Student: The target is a TF-B3 domain-containing protein from Trifolium: MHVPPYFVGDLSDELDDLAYTHDDRFFDLSCEKTLNYFDVSSGYLLLPFDGFGEYAFHQTCTSIKLVDDCGNVWFCSLISVTFPCKHFKIGGQWSRLVAARRLTVGSVITFGAQPDANNETLYLILDP

The starting antibody Fv, numbered sequentially along each chain, is: VH: QVQLVQSGAELKKPGASVKLSCKASGYTFTRYAISWVKQATGQGLEWIGEIFAGINLVYYNEKFKGRATLTADKSTSTAYMELRSLRSEDSAVYFCARQLSAGRLDIWGTGTTVTVSS VL: DIQMTQSPSSLSASVGDRVTITCKASDHVFDDLAWYQQKPGQAPRLLISGASDLATGVPSRFSGSGTGKDYTLTISSLQPEDFATYYCQQSAGYTTTFGGGTKVEIK

Predicted starting complex, target first:
């Protein structure tokens, strides 16, 4: 078995070091958001239609999976909203992700998707 | 202690408008939404909409959109619900409630009775 | 809009009985489901949020369960102070909707 160059321990330690990492291709379409009080406290994440949601989602989609940068999967509702402006709300396990990853007002998140409006999964970078 | 204090009962004629108030105390008003909920006598609960004053965000139940207006005054920590073109079926108790995550309503006002009669 | 069908509409039970109230949603609500208690002349009181999370100050005889579209409130040993009307609420759709209510009466 070929041992990756960053291992210095036994194979058990190497398997522990092989943490989840996003495929760069998951981020062909991306946006960055600084979380506000609504995103943290309401149980919903707001995502823009312009420049992201318009390419990422069909307005008839009602669910989305979120995969964080540790590889955890979070099952969410997806709500298309037209008032006061076009945007999307992500609910469901979003509030549990906020708690588990200790997200706060001012946390910066990068969201990744494909620009083909058929995404079943949205990928997240929660770095620092 | 957290509480929501609602304005007093209203008696209105059909076609009039009413503006109800909900004053929050004991928490940071701009960090949580206020939802408005209707309950006609002997009936269940119906969501009117919510306002998140911290980012000036308002959502409405489609049934009330165009007749209901939710506003807030951050300086007095007060939410308002105005209902226009009143009908007899608008006779109800109207509650405000603080919304926590996942839409849960943890603190409720005592309600304001609105009676619409000709 | 996601419709909530709550059953039964009323029930009678004795002190000490186990009481079960169900709500069925017309679509998945992703555990964005709460339960409320309302006594006559009072505002509703939050009992359960997130389908199963007991609200602060609520006695442990109340519990919530379920997933997807089917949710249950259980009172493990009914007490005299528990007769009230109970409502479920979903917040997974754009419009928050409530079940029709279950009136619990003590025999």
């Amino acid at each position: 078995m070929h041992v990756p160059p960053y291992f210095v321990g036994d194979l058990s330690d190497e398997l522990d070091d092989l943490a989840y990492t996003h495929d760069d291709r998951f981020f062909d379409l991306s946006c960055e958001k600084t979380l506000n009080y609504f995103d943290v406290s309401s149980g919903y994440l707001l995502l823009p239609f312009d420049g992201f949601g318009e390419y990422a989602f069909h307005q008839t989609c009602t669910s989305i999976k979120l995969v964080d940068d540790c590889g955890n999967v979070w099952f969410c509702s997806l709500i298309s909203v037209t008032f006061p402006c076009k945007h999307f709300k992500i609910g469901g396990q979003w509030s549990r992700l906020v708690a588990a990853r200790r997200l706060t007002v001012g946390s910066v998140i990068t969201f990744g998707a494909q620009p083909d409006a058929n995404n079943e999964t949205l990928y997240l970078i929660l770095d620092p | 202690q957290v509480q929501l204090v609602q304005s007093g009962a209203e008696l209105k004629k059909p076609g009039a408008s009413v503006k109800l108030s909900c004053k929050a105390s004991g928490y940071t008003f701009t960090r949580y939404a206020i939802s408005w909920v209707k309950q006609a006598t002997g009936q269940g609960l119906e969501w009117i909409g919510e306002i998140f004053a911290g980012i000036n965000l308002v959502y409405y139940n489609e049934k009330f959109k165009g007749r209901a207006t939710l506003t807030a005054d951050k300086s007095t920590s007060t939410a308002y619900m105005e209902l226009r073109s009143l009908r007899s079926e608008d006779s109800a108790v109207y509650f405000c409630a603080r919304q926590l995550s996942a839409g849960r309503l943890d603190i409720w006002g005592t309600g304001t009775t609105v009676t619409v009669s000709s | 809009d996601i419709q909530m069908t709550q059953s039964p509409s009323s029930l009678s039970a004795s002190v000490g009985d186990r009481v079960t109230i169900t709500c069925k949603a017309s679509d998945h609500v992703f555990d964005d489901l709460a339960w409320y208690q309302q006594k006559p002349g009072q505002a509703p009181r939050l009992l359960i949020s997130g389908a199963s999370d007991l609200a602060t100050g609520v006695p442990s005889r109340f519990s919530g369960s379920g997933t997807g579209k089917d949710y249950t409130l259980t009172i493990s040993s009914l007490q005299p102070e528990d007769f009230a009307t109970y409502y479920c609420q979903q917040s997974a759709g754009y419009t928050t909707t409530f079940g029709g209510g279950t009136k619990v009466e003590i025999k």

Tutor: All structures here, and all verdicts on whether binding rises, falls or holds, are computed rather than measured.

Student: The first round makes heavy R31D/F52V and light Y94L/T96W. Heavy R31 hydrogen-bonds to and rests on target Y37, heavy F52 lies against target Y37 and F38, and light Y94 covers target I79 and V81. Light T96 has no stable contact. Does this hurt or help binding?

Tutor: It is predicted to help, and becomes the baseline. Light W96 now packs against target Y44, while light L94 keeps the tyrosine's partners. Heavy D31 stays on target Y37 without the hydrogen bond, heavy V52 retains only target F38, and heavy S101 loses its backbone bond to target S41. The new aromatic contact may outweigh these losses, but no substitution is tested alone.

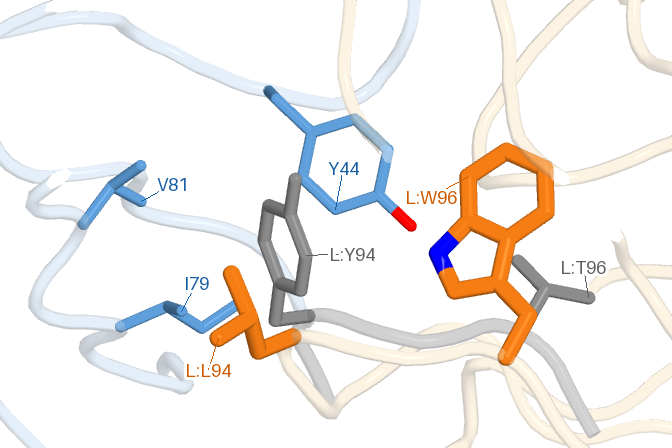
Light Y94L/T96W beside target Y44, I79 and V81, with old side chains gray, new ones orange and target residues blue. Dashes in these pictures mark polar contacts in a single prediction; some don't hold up in repeat predictions, and the text doesn't count them.

Student: Next come heavy I55V/L57F/V58T and light S91D. Heavy I55 touches target F38, heavy L57 meets target P84, and heavy V58 grazes target F83 and P84. Light S91 hydrogen-bonds to target Y44 through both backbone and side chain. Which binds more strongly, variant or baseline?

Tutor: The baseline, by a wide predicted margin. The variant cannot be placed reliably, so its contacts are unknown. A charge beside target Y44 could be costly, as could reshaping the heavy chain's hydrophobic contacts.

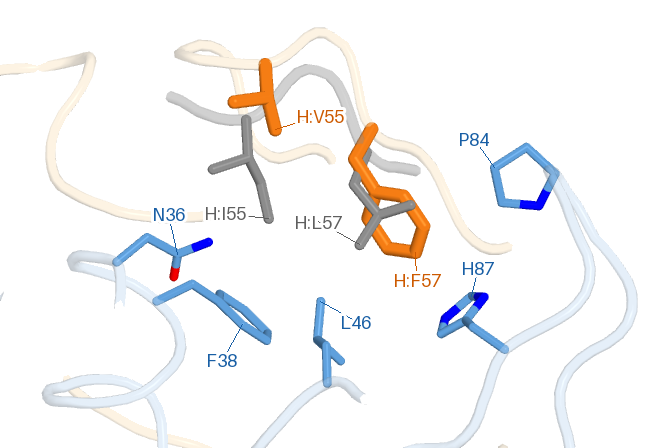
Heavy I55V/L57F, laid onto the earlier pose, near target F38, P84 and H87.

Student: What is the expected outcome of heavy D31T/Y32G with light S91L/L94R? Heavy D31 rests on target Y37, and heavy Y32 has no lasting contact. Light S91 bonds to target Y44, and light L94 sits on target I79 and V81.

Tutor: Probably greatly diminished binding, so the baseline stays. No trustworthy pose emerges. Arginine may suit that hydrophobic strand poorly, and leucine may crowd target Y44, but their effects cannot be separated from the rest.

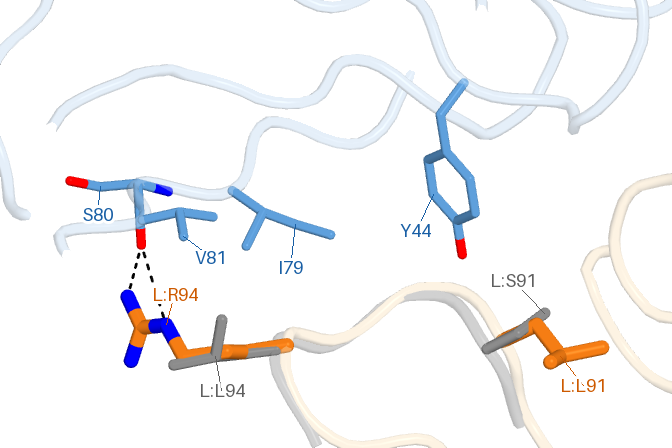
Light S91L/L94R with target Y44, I79 and V81.

Student: How do you rate heavy A53P/L100F/S101T with light S91G? Heavy A53 has no steady partner, heavy L100 brushes target S41, and heavy S101 skims target S41, S42, G43 and S95. Light S91 still bonds to target Y44.

Tutor: Beneficial, most likely, and the whole set is carried forward. Heavy T101 forms a backbone bond with target S41, while heavy P53 and F100 engage no more than their predecessors. Light G91 keeps the backbone bond to target Y44. Elsewhere, heavy Q99 bonds to target S42, light D31 bonds to target Q93, and light F30 reaches target F75. The bonds from heavy A102 to target S42 and light D32 to target G92 disappear, and light L94 leaves target V81. Glycine may give target Y44 room, though the credit belongs to the group.

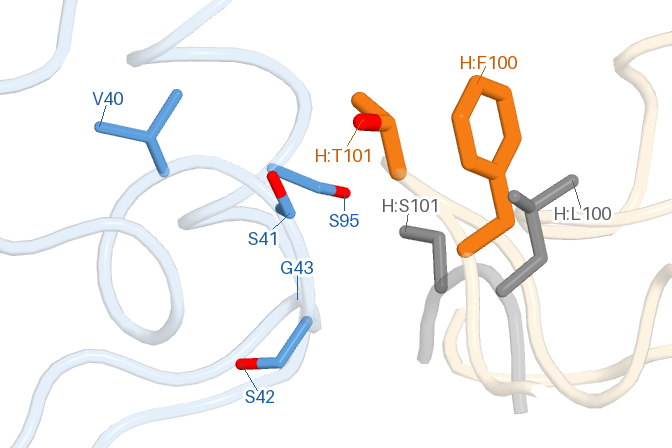
Heavy L100F/S101T near target S41, S42, G43 and S95.

Student: Heavy Y32 now just grazes target Y37. Does heavy Y32F hurt or help?

Tutor: Neither, by prediction, and it is not kept. Heavy F32 has no stable contact, although backbone bonds appear from light F30 to target Q93 and light A92 to target S77. The hydroxyl seems dispensable.

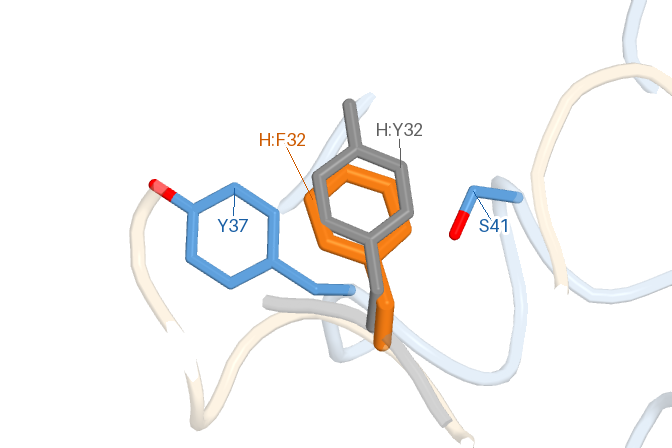
Heavy Y32F with target Y37 and S41.

Student: Heavy R104 hydrogen-bonds to the backbone of target S42 and leans on target Y44. How does heavy R104A rank against the baseline?

Tutor: The variant appears stronger in the model and becomes the baseline. The alanine makes no steady contact, but heavy A102 regains target S42, the heavy G103 backbone bonds to target Y44, and light D32 regains target G92. The contacts of heavy T101 with target S41, light F30 with target F75 and light D31 with target Q93 go. Removing the long arginine plausibly lets the loop's backbone settle against the target.

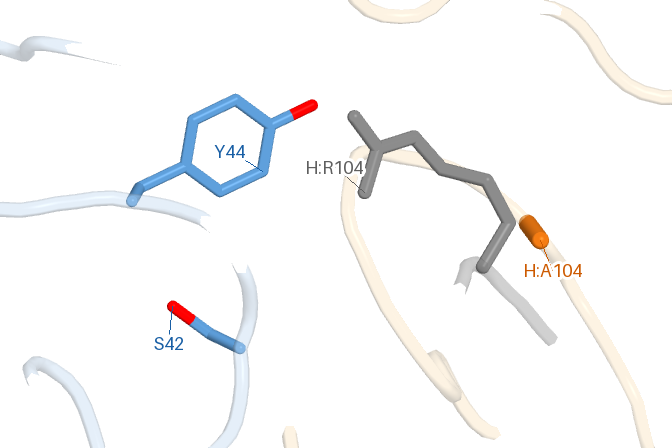
Heavy R104A beside target S42 and Y44.

Student: Light D32 hydrogen-bonds to the backbone of target G92. What should I expect from light D32S?

Tutor: Probably diminished binding, so aspartate stays. Serine keeps that bond, the heavy T30 backbone bonds to target Y37, and salt bridges appear from heavy E50 to target K89 and light D31 to target R96. These contacts do not explain the decline.

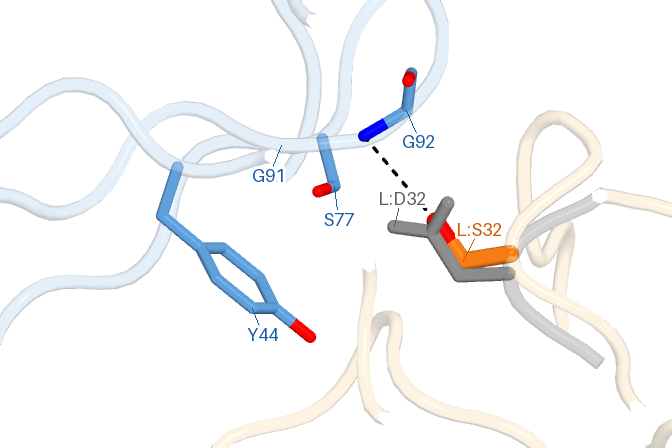
Light D32S near target Y44, S77 and G92.

Student: Heavy Y59 lies across target V81, H87 and K89, hydrogen-bonding to that histidine. How would you rate heavy Y59W?

Tutor: Neutral, most likely, and tyrosine remains. Tryptophan keeps the hydrogen bond and packs against target F38, L46 and K89, apparently trading one patch for a comparable one.

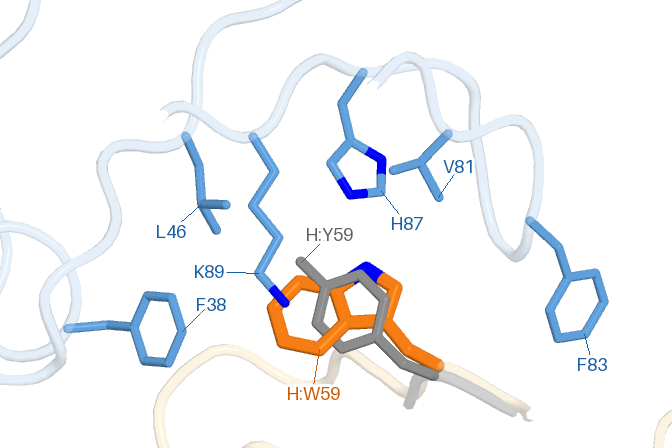
Heavy Y59W among target F38, L46, V81, H87 and K89.

Student: Light A92 only brushes target S77 and I79. Does light A92V help or hurt?

Tutor: Neither is predicted, so the baseline stands. Valine touches the same residues just as lightly, suggesting that its extra carbons find little to cover.

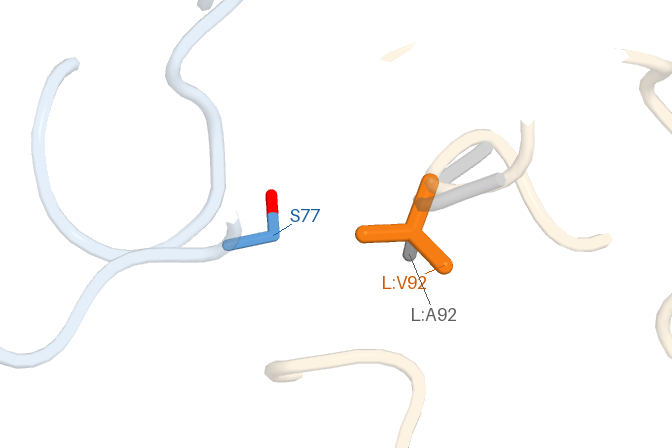
Light A92V beside target S77.

Student: This round combines heavy I55T/L57M/G103S with light G91L. Heavy I55 meets target F38, and heavy L57 meets target P84 and H87. Both glycines bond to target Y44 through their backbones. Which design binds more strongly?

Tutor: The baseline is predicted to be far stronger and is retained. The variant has no dependable pose. Replacing the glycines may crowd target Y44, and threonine offers target F38 less hydrophobic surface, but the cause is unresolved.

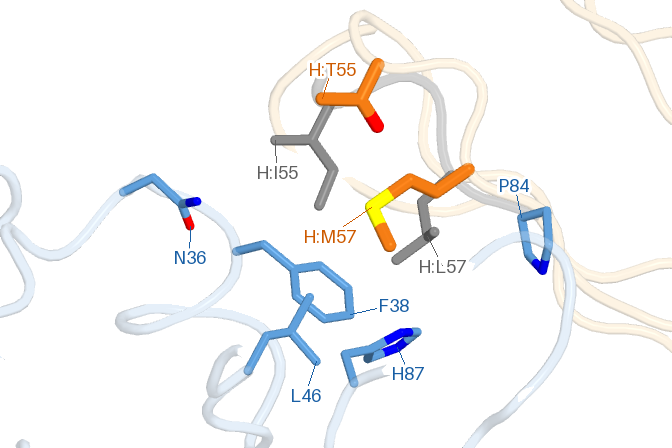
Heavy I55T/L57M, superimposed on the earlier pose, with target F38, P84 and H87.

Student: What is expected of heavy L57R with light F30W/G50N/D53S? Heavy L57 touches target P84 and H87, and light F30 covers target S63, C76 and S77. Target R96 has a hydrogen bond with the light G50 backbone and a salt bridge with light D53.

Tutor: Probably much weaker binding, and none of it is kept. The model cannot position this variant with confidence. Serine cannot preserve the salt bridge, and the larger residues may fit badly, so several causes are possible.

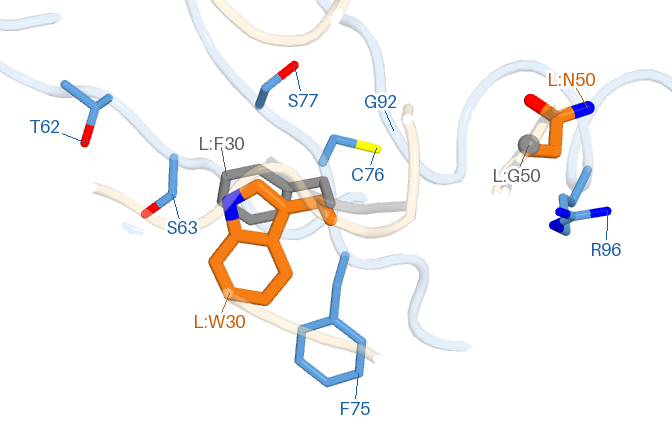
Light F30W/G50N, laid onto the earlier pose, near target S63, C76, S77 and R96.

Student: How do you rate light G91Y alone? The glycine's backbone bonds to target Y44.

Tutor: Very harmful, most likely, so glycine stays. Tyrosine preserves that bond, but heavy G103 loses its bond to target Y44 and heavy Q99 its bond to target S42. Bulk here seems to disturb the neighbouring heavy loop.

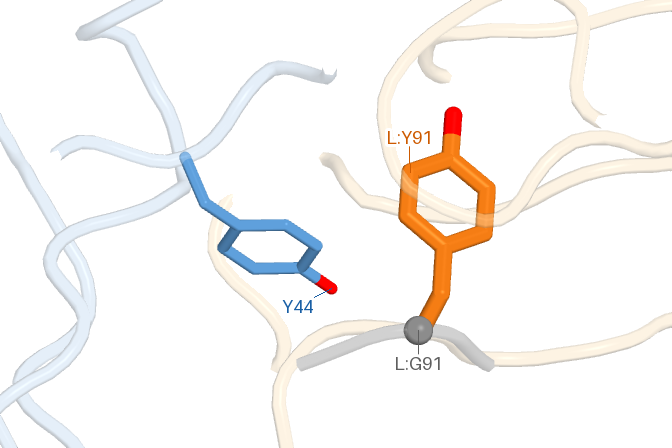
Light G91Y beside target Y44.

Student: Heavy D31 rests against target Y37. Does heavy D31S hurt or help?

Tutor: Neither, as computed, and the baseline is unchanged. Serine only skims target Y37 and S41, while the heavy G54 backbone gains a bond to target Y37, perhaps compensating.

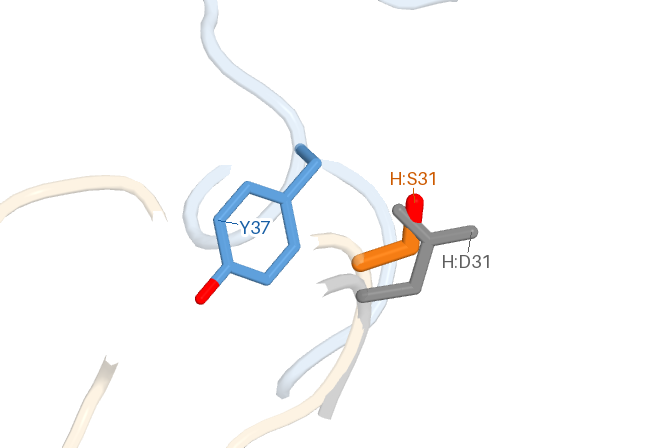
Heavy D31S beside target Y37.

Student: Light G91Q replaces the glycine whose backbone bonds to target Y44. How does it rank against the baseline?

Tutor: The baseline is expected to bind far more strongly. Glutamine keeps the backbone bond and heavy E50 gains a salt bridge to target K89, but heavy G103 again loses target Y44. Since an aromatic and a flexible polar residue both fare badly, size is the likely problem.

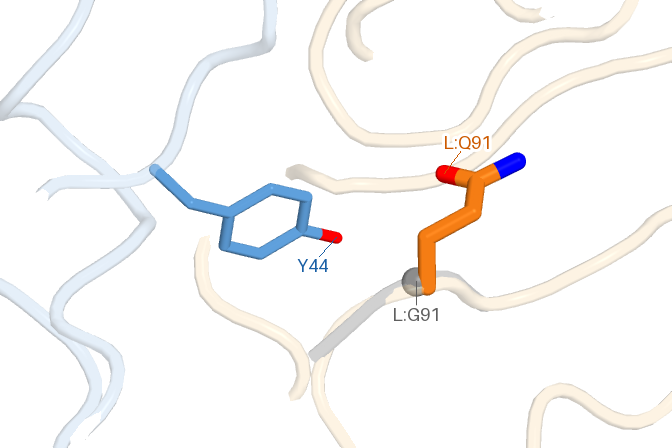
Light G91Q with target Y44.

Student: Which design is best overall?

Tutor: The one carrying heavy R31D/F52V/A53P/L100F/S101T/R104A and light S91G/Y94L/T96W. It is predicted to bind far better than the start, with a confidently modelled interface: VH: QVQLVQSGAELKKPGASVKLSCKASGYTFTDYAISWVKQATGQGLEWIGEIVPGINLVYYNEKFKGRATLTADKSTSTAYMELRSLRSEDSAVYFCARQFTAGALDIWGTGTTVTVSS VL: DIQMTQSPSSLSASVGDRVTITCKASDHVFDDLAWYQQKPGQAPRLLISGASDLATGVPSRFSGSGTGKDYTLTISSLQPEDFATYYCQQGAGLTWTFGGGTKVEIK

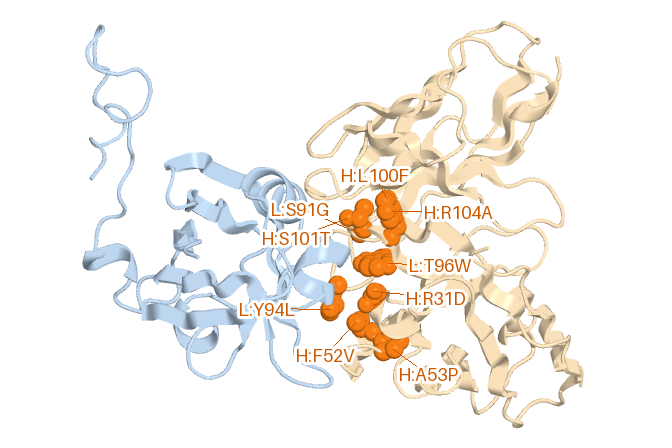
The final complex, with the target pale blue, the binder pale orange and side chains that differ from the start as orange spheres.

Student: What does this target want from a binder?

Tutor: The predictions favor a close fit around target Y44 and S42. Light W96 supplies aromatic packing, heavy Q99 a hydrogen bond, and the small light G91, heavy A102 and heavy G103 their backbones. Alanine is preferred to arginine at heavy 104, even though arginine touches the target.

They also favor hydrophobic cover nearby: heavy V52 and I55 on target F38, heavy L57 on target P84 and H87, light L94 on target I79 and V81, and light F30 around target C76. Heavy Y60 and K65 meet target F83, and acidic light D53 pairs with target R96, though none of these is tested singly. Aspartate outperforms serine at light 32, heavy 59 accepts tyrosine or tryptophan, and heavy 31, heavy 32 and light 92 tolerate the modest changes tried.

Above all, the predictions argue against bulk at light 91. More tentatively, they discourage putting charges on the hydrophobic contacts or removing the partner of target R96.